# Reading the Interface of a Minibinder for an HxlR Family Regulator

A phenylalanine sits on one of the target's helices, offering an aromatic ring to a site that also holds valines, an isoleucine, arginines and a lysine. The target is an HxlR family transcriptional regulator from a Lokiarchaeota archaeon, and its partner is a 72-residue minibinder.

Target sequence: MVQTPSQAKKRDQPQDTSQETPLHWHCVKHSNAATCDSDCSFHELLGLFSKTHALPIVRQLLLTEKLRFNELLEKVGGSPKTLTSRLRDLEQFGLITRAVFNEVPIRVEYSLTTPGKELEDLFERMAIWIRKWRTKSSQ

Starting binder: PEEEEEEEEEELREMIKELAEDLIKILEKQGKSYEEMVEILVDFFSEILKDYSKDLIRKVLEELVREYLRRQ

This is the structural model for those sequences.
Amino acid sequence: MVQTPSQAKKRDQPQDTSQETPLHWHCVKHSNAATCDSDCSFHELLGLFSKTHALPIVRQLLLTEKLRFNELLEKVGGSPKTLTSRLRDLEQFGLITRAVFNEVPIRVEYSLTTPGKELEDLFERMAIWIRKWRTKSSQ
Amino acid sequence: PEEEEEEEEEELREMIKELAEDLIKILEKQGKSYEEMVEILVDFFSEILKDYSKDLIRKVLEELVREYLRRQ
Repeated sequence: MVQTPSQAKKRDQPQDTSQETPLHWHCVKHSNAATCDSDCSFHELLGLFSKTHALPIVRQLLLTEKLRFNELLEKVGGSPKTLTSRLRDLEQFGLITRAVFNEVPIRVEYSLTTPGKELEDLFERMAIWIRKWRTKSSQ
Repeated sequence: PEEEEEEEEEELREMIKELAEDLIKILEKQGKSYEEMVEILVDFFSEILKDYSKDLIRKVLEELVREYLRRQ
């Protein structure tokens, strides 16, 4: 019997990284490195999102929980080669996952991982930000 | 002539190689045989690649599956 309560953990706050150091979008932490760009996860994300189709794929998967390869090709465009490369990049980064179902013809589906779904909050904040900038009495 | 067909074959191969290899890996883990992999992949890519003949798609996929299995 080990239900001693109780211990609200000594670390009551959620996580020791929650307020530790926000990632600076300009990444100034590598003062002795030639560039922080090579080691910065934010830079890696920007690089990924700058590739053709990367952001559109994520957006489509936020709008539709699961999409087949053919549906992504139709909605996003491009060639099978380019789409496959981008899907692989997103999968390797950990933002999407692939499922294969034995049907006729075989169905290949893509969906966001838990980290990938968390991008929705970021997109919402960007949408709010751009709405404020664009919906004020324009000049 | 034969050069035009070889160019089309190589173009198709480059277009589908990455996706095909990803799927071959999955199908192998599911215990599919060579013949099963080829048929499954031909059905899949024929739906996507309407500009290419099914015979050419099959030829390229047979090569890709054989190459993958040799590396195993």

Every structure and outcome here comes from computation, with nothing measured at the bench. Each trial makes substitutions in the parent, meaning the best design so far.

## Q30L/F44M

In the binder, Gln30 on helix 1 hydrogen-bonds to target Asn102, and Phe44 on helix 2 rests against target Phe69, Ile106 and Val108. Would Q30L/F44M bind more weakly than the parent, or more strongly?

More weakly, the prediction says, and the variant cannot be placed reliably. Losing either the hydrogen bond or the broad aromatic surface could be responsible.

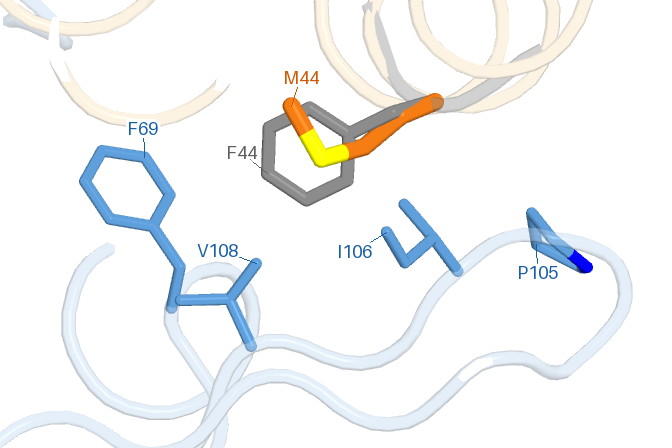
F44M is shown with the old side chain in gray, the new one in orange, and target Phe69, Pro105, Ile106 and Val108 in blue. The close-ups each come from a single predicted structure, whose polar contacts are dashed; only those that persist from model to model count as bonds in the text.

## Q30G/K32M

Binder Gln30 bonds to target Asn102, which the binder's loop residue Lys32 only grazes. Would Q30G/K32M be preferred over the parent?

No, the parent is predicted to bind better. The new contacts are uncertain, but glycine has no side chain to offer Asn102 and may loosen the helix.

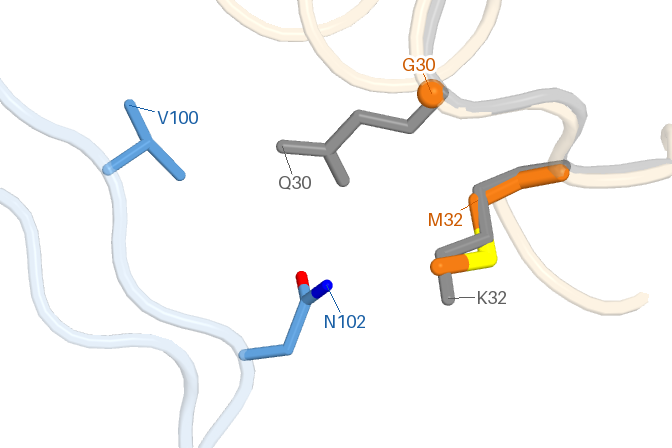
Q30G/K32M appears beside target Val100 and Asn102.

## L19P

Leu19, on binder helix 1, lies against target Phe69 and Thr84. What does L19P do to affinity?

It lowers the predicted affinity, leaving no dependable binding geometry. Proline lacks the backbone amide hydrogen that a helix relies on, so it probably distorts helix 1.

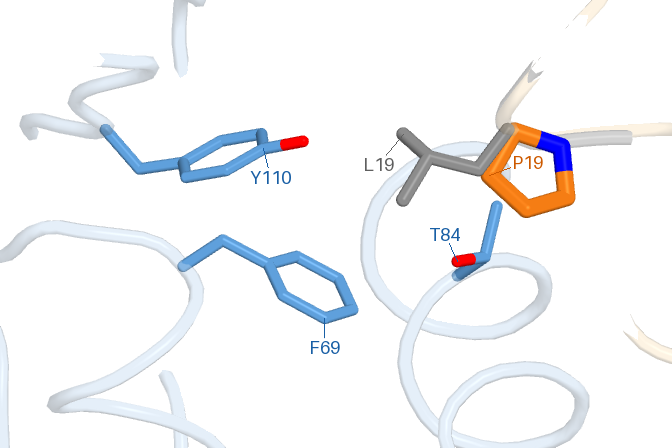
L19P is drawn with target Phe69, Thr84 and Tyr110.

## E18S/L23G

On binder helix 1, Glu18 hydrogen-bonds to target Ser85 and has a backbone hydrogen bond with target Arg88, while Leu23 brushes target Val100 and Val108. What is the verdict on E18S/L23G?

Detrimental, as computed, with the binder's position unresolved. Serine may fall short of glutamate's partners, and glycine gives up both nonpolar surface and helical propensity.

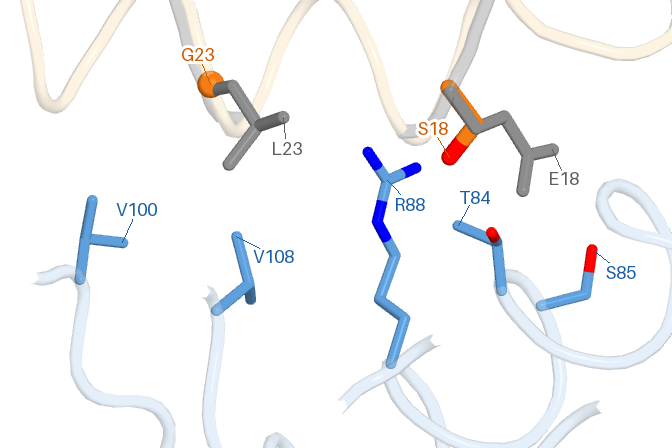
E18S/L23G is shown with target Thr84, Ser85, Arg88, Val100 and Val108.

## E14V

Glu14, on binder helix 1, makes only glancing contact with target Lys81. Would E14V weaken binding or strengthen it?

Probably neither, since the predictions are roughly equal. Valine settles against Lys81, presumably along the hydrocarbon part of its side chain, but the added contact brings no clear gain and is not kept.

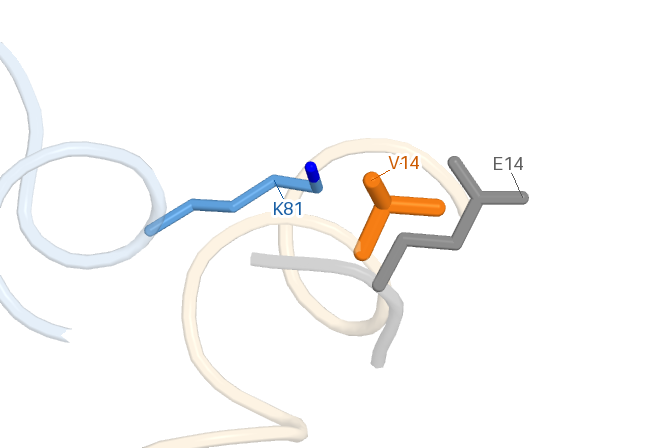
E14V appears next to target Lys81.

## L19H/D43V

Binder Leu19 touches target Phe69 and Thr84, and Asp43 on binder helix 2 just reaches target Val104 and Pro105. Would L19H/D43V engage the target better than the parent?

No, the modelled binding is weaker and its geometry doubtful. Polar histidine may be a poor replacement for leucine here, although the effect of D43V cannot be separated out.

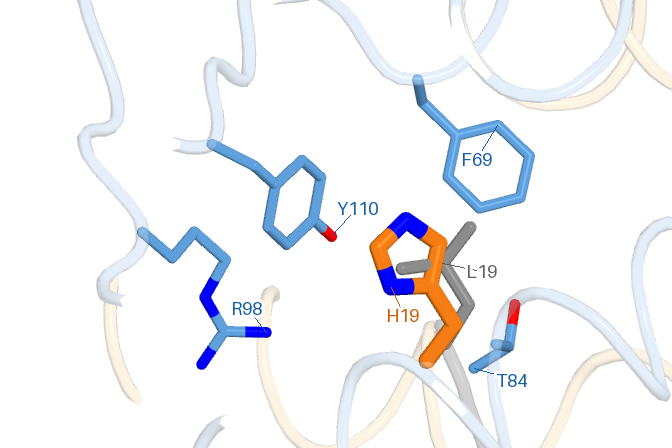
L19H is drawn among target Phe69, Thr84, Arg98 and Tyr110.

## D22P

Asp22, on binder helix 1, forms salt bridges with target Arg88 and Arg98 and also leans on the latter. How does D22P affect affinity?

Predicted affinity falls, and no trustworthy arrangement emerges. Proline removes the charge that pairs with the arginines and probably disturbs the helix too.

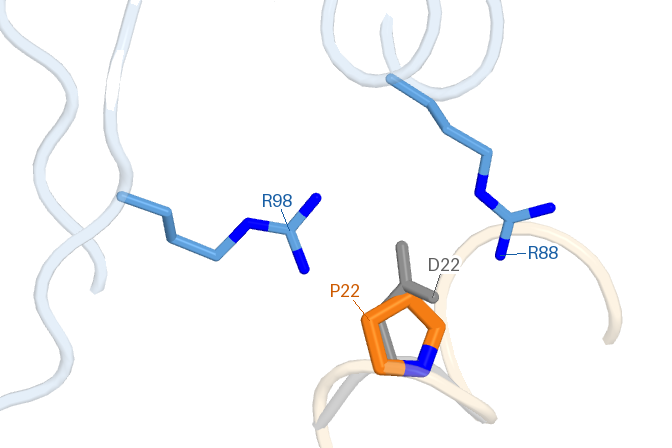
D22P is shown with target Arg88 and Arg98.

## I26V/E47D

In the binder, Ile26 on helix 1 contacts target Val100, and Glu47 on helix 2 rests on target Pro105. Both substitutions remove one carbon. What is the verdict on I26V/E47D?

Beneficial, by prediction, so this variant becomes the parent. Val26 still meets Val100, while Asp47 leaves Pro105 and lightly touches target Asn70. These contacts do not explain the gain, and neither substitution can claim it alone.

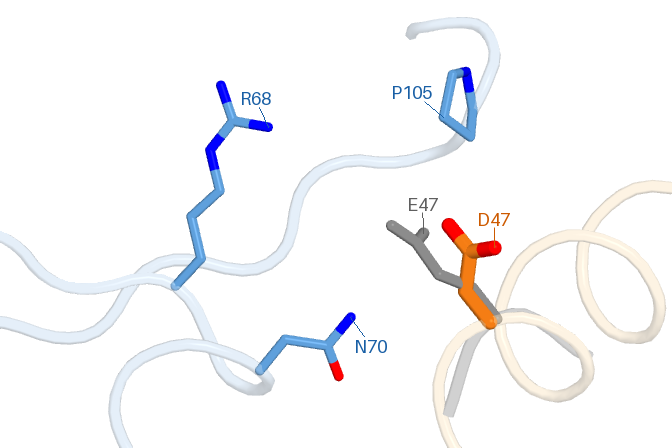
E47D appears with target Arg68, Asn70 and Pro105.

## M15I/D22W

In the new parent, Met15 on helix 1 lies against target Pro80 and shares a backbone-to-backbone hydrogen bond with target Lys81. Binder Asp22 still pairs with target Arg88 and Arg98. Would M15I/D22W bind more weakly or more strongly?

Far more weakly, according to the prediction, with no reliable placement. Bulky, neutral tryptophan cannot replace the salt bridges, and branched isoleucine may fit less easily than flexible methionine.

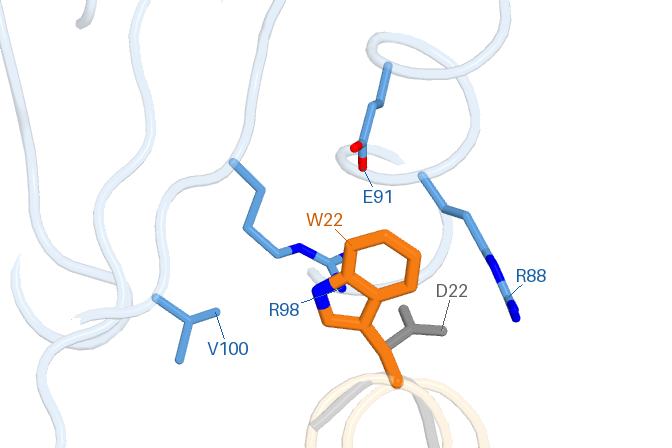
D22W is drawn with target Arg88, Glu91, Arg98 and Val100.

## E14I/L19Y

Binder Glu14 now has a salt bridge to target Lys81, and binder Leu19 remains against target Phe69 and Thr84. Would E14I/L19Y be preferred over the parent?

No, the parent is expected to bind better. The variant's contacts are unclear, but isoleucine forfeits the charge pair and tyrosine may be too large for leucine's space.

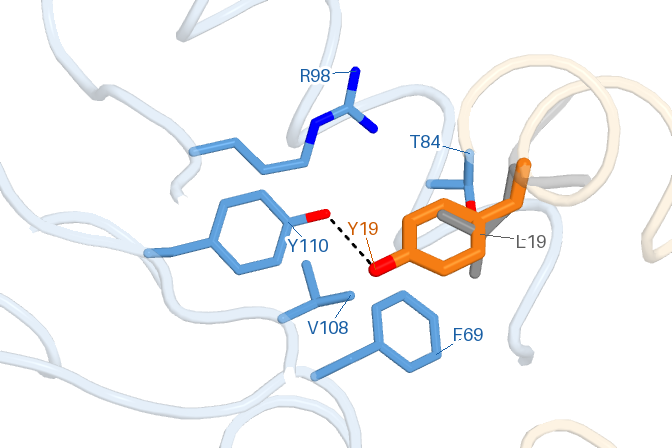
L19Y is shown among target Phe69, Thr84, Arg98, Val108 and Tyr110.

## I48Q

Ile48, on binder helix 2, nestles against target Phe69 and Asn70. What does I48Q do to affinity?

It lowers the computed affinity and leaves the docking uncertain. Because this substitution comes alone, it suggests that the surface around Phe69 suits a hydrophobic side chain better than a polar amide.

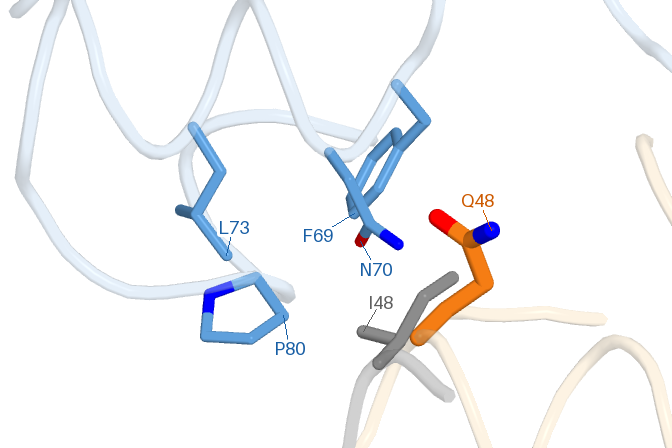
I48Q appears with target Phe69, Asn70, Leu73 and Pro80.

## E18D/I48M

Binder Glu18 hydrogen-bonds to target Ser85, while binder Ile48 contacts target Phe69 and Asn70. What is the verdict on E18D/I48M?

Beneficial in the prediction, and both substitutions are carried forward. The binder shifts on the target: Asp18 makes a salt bridge with target Arg88 and a backbone hydrogen bond with target Arg98, and Met48 rests on Phe69.

Elsewhere, binder Leu19 leaves target Phe69 and Thr84 for Arg98, binder Asp47 gains a backbone hydrogen bond with Asn70, and binder Met15 loses its backbone bond to target Lys81. The gain may therefore belong to the whole rearrangement.

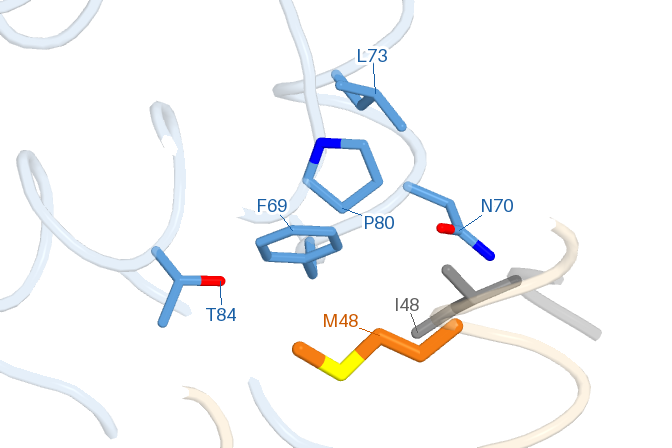
I48M is drawn with target Phe69, Asn70, Leu73, Pro80 and Thr84.

## D18E/M48F

The parent's Asp18 engages target Arg88 and Arg98, and its Met48 touches target Phe69. Would D18E/M48F weaken binding or strengthen it?

Weaken it, as modelled. Phe48 spreads across target Phe69, Asn70, Leu73 and Pro80. Glu18 returns to target Ser85 and still contacts Arg88, though without the salt bridge. Binder Asp47 also loses its bond to Asn70, and binder Leu49 comes away from Pro80. Wider contact at one position apparently fails to repay the losses elsewhere.

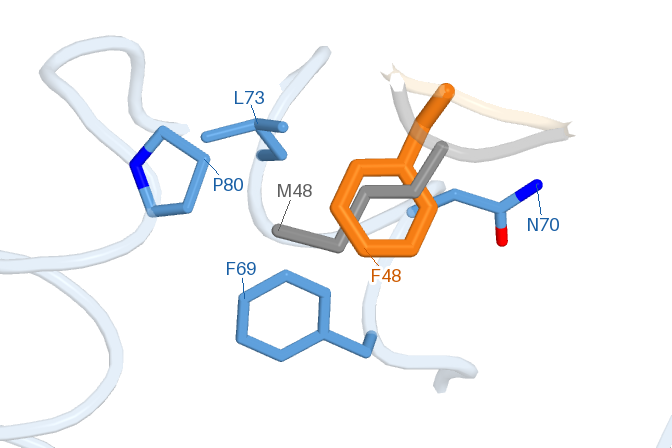
M48F is shown beside target Phe69, Asn70, Leu73 and Pro80.

## L19P in the shifted parent

Since the shift, binder Leu19 lies against target Arg98 and Val108. Would L19P be preferred in these surroundings?

No, the parent is predicted to bind far better, and the variant finds no convincing position. A penalty with different neighbors points toward damage to the binder's own helix.

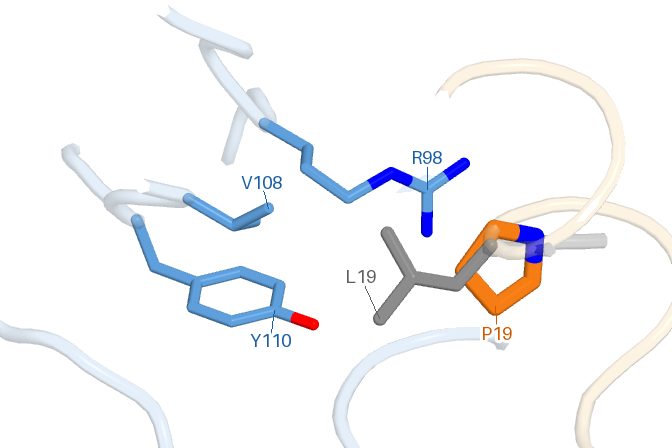
L19P appears with target Arg98, Val108 and Tyr110.

## M15Q/L23E

Binder Met15 now contacts target Pro80, Lys81 and Thr84, while binder Leu23 sits on target Val100 and Ile106. What does M15Q/L23E do to affinity?

It sharply lowers the predicted affinity, and the new contacts cannot be trusted. Both substitutions put polar groups where hydrophobic ones pack. Burying glutamate's charge is plausibly costly, though glutamine may share the blame.

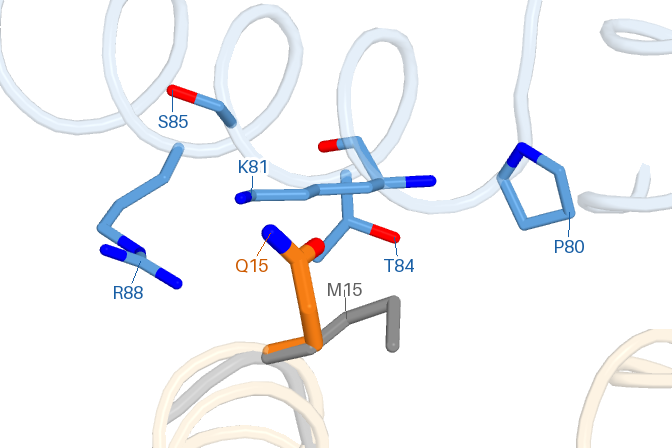
M15Q is drawn among target Pro80, Lys81, Thr84, Ser85 and Arg88.

## L23I

Binder Leu23 touches target Val100 and Ile106, and isoleucine has the same atoms, branched nearer the backbone. What is the verdict on L23I?

Beneficial, as computed, making this the new parent. Ile23 keeps both contacts and adds target Val108, so its shape seems to fit this hydrophobic patch more closely.

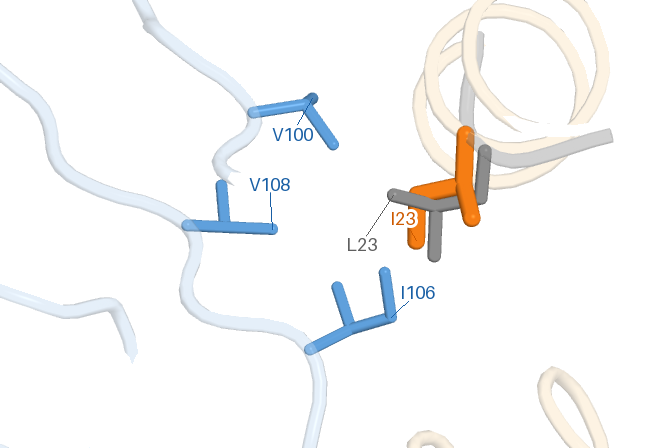
L23I is shown with target Val100, Ile106 and Val108.

## L19P alongside Ile23

With Ile23 a helical turn away in the binder, Leu19 still rests on target Arg98 and Val108. Would L19P bind more weakly or more strongly here?

More weakly, by prediction. Pro19 keeps Arg98 but loses Val108, and binder Met15 parts from target Pro80, although binder Leu27 gains contact with target Ile106. Shorter reach and helix strain are the likely costs.

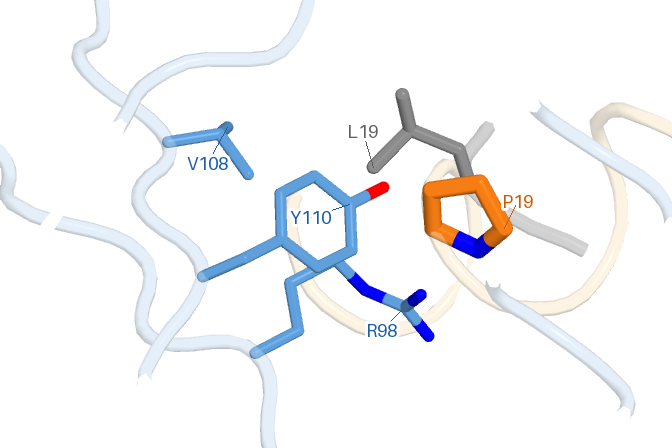
L19P is drawn beside target Arg98, Val108 and Tyr110.

## Q30D

Binder Gln30 both hydrogen-bonds to target Asn102 and lies against it. Would Q30D be preferred over the parent?

Yes, it is predicted to bind better, and it is kept. Asp30 retains the hydrogen bond while giving up the packing. A short, charged acceptor may suit Asn102, although the contacts alone do not establish why.

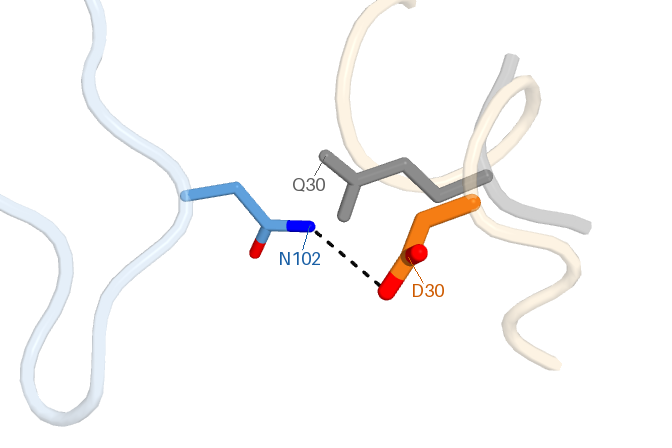
Q30D appears next to target Asn102.

## What this target wants from a binder

The best design carries E18D/L23I/I26V/Q30D/E47D/I48M. It is predicted to bind far better than the starting design, with a confidently modelled interface.

Final binder: PEEEEEEEEEELREMIKDLAEDIIKVLEKDGKSYEEMVEILVDFFSDMLKDYSKDLIRKVLEELVREYLRRQ

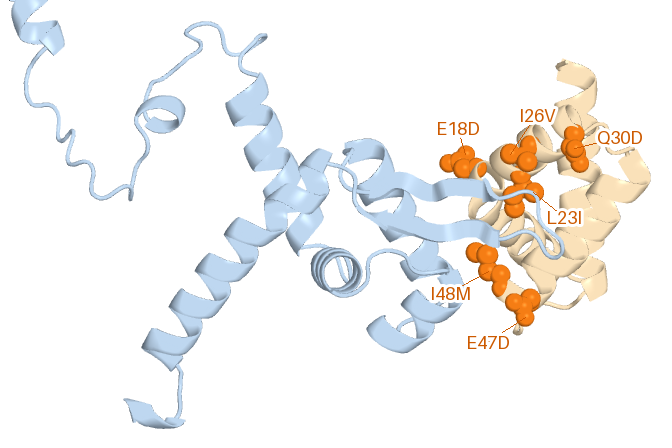
The final complex shows the target in pale blue and the binder in pale orange, with side chains that differ from the start as orange spheres.

The predictions favor short acidic side chains along binder helix 1: Asp18 and Asp22 for target Arg88 and Arg98, and Asp30 as a hydrogen-bond partner for target Asn102. Binder Glu11 also pairs with target Lys81, though no trial tests it.

They also favor well-fitted hydrophobic residues. The binder's Leu19, Ile23, Val26, Ile40 and Phe44 together cover target Val100, Ile106 and Val108, while its Met48 meets target Phe69 and its Met15 lies on target Pro80, Lys81 and Thr84. Among the retained substitutions, only L23I and Q30D show their benefit alone, as the others arrive in pairs.

The predictions disfavor proline at binder positions 19 and 22 and glutamine at 48. Less certainly, since the evidence comes from paired substitutions, they argue against glycine in helix 1, polar residues at 15 and 23, losing the hydrogen bond at 30, and aromatic rings at 19, 22 or 48.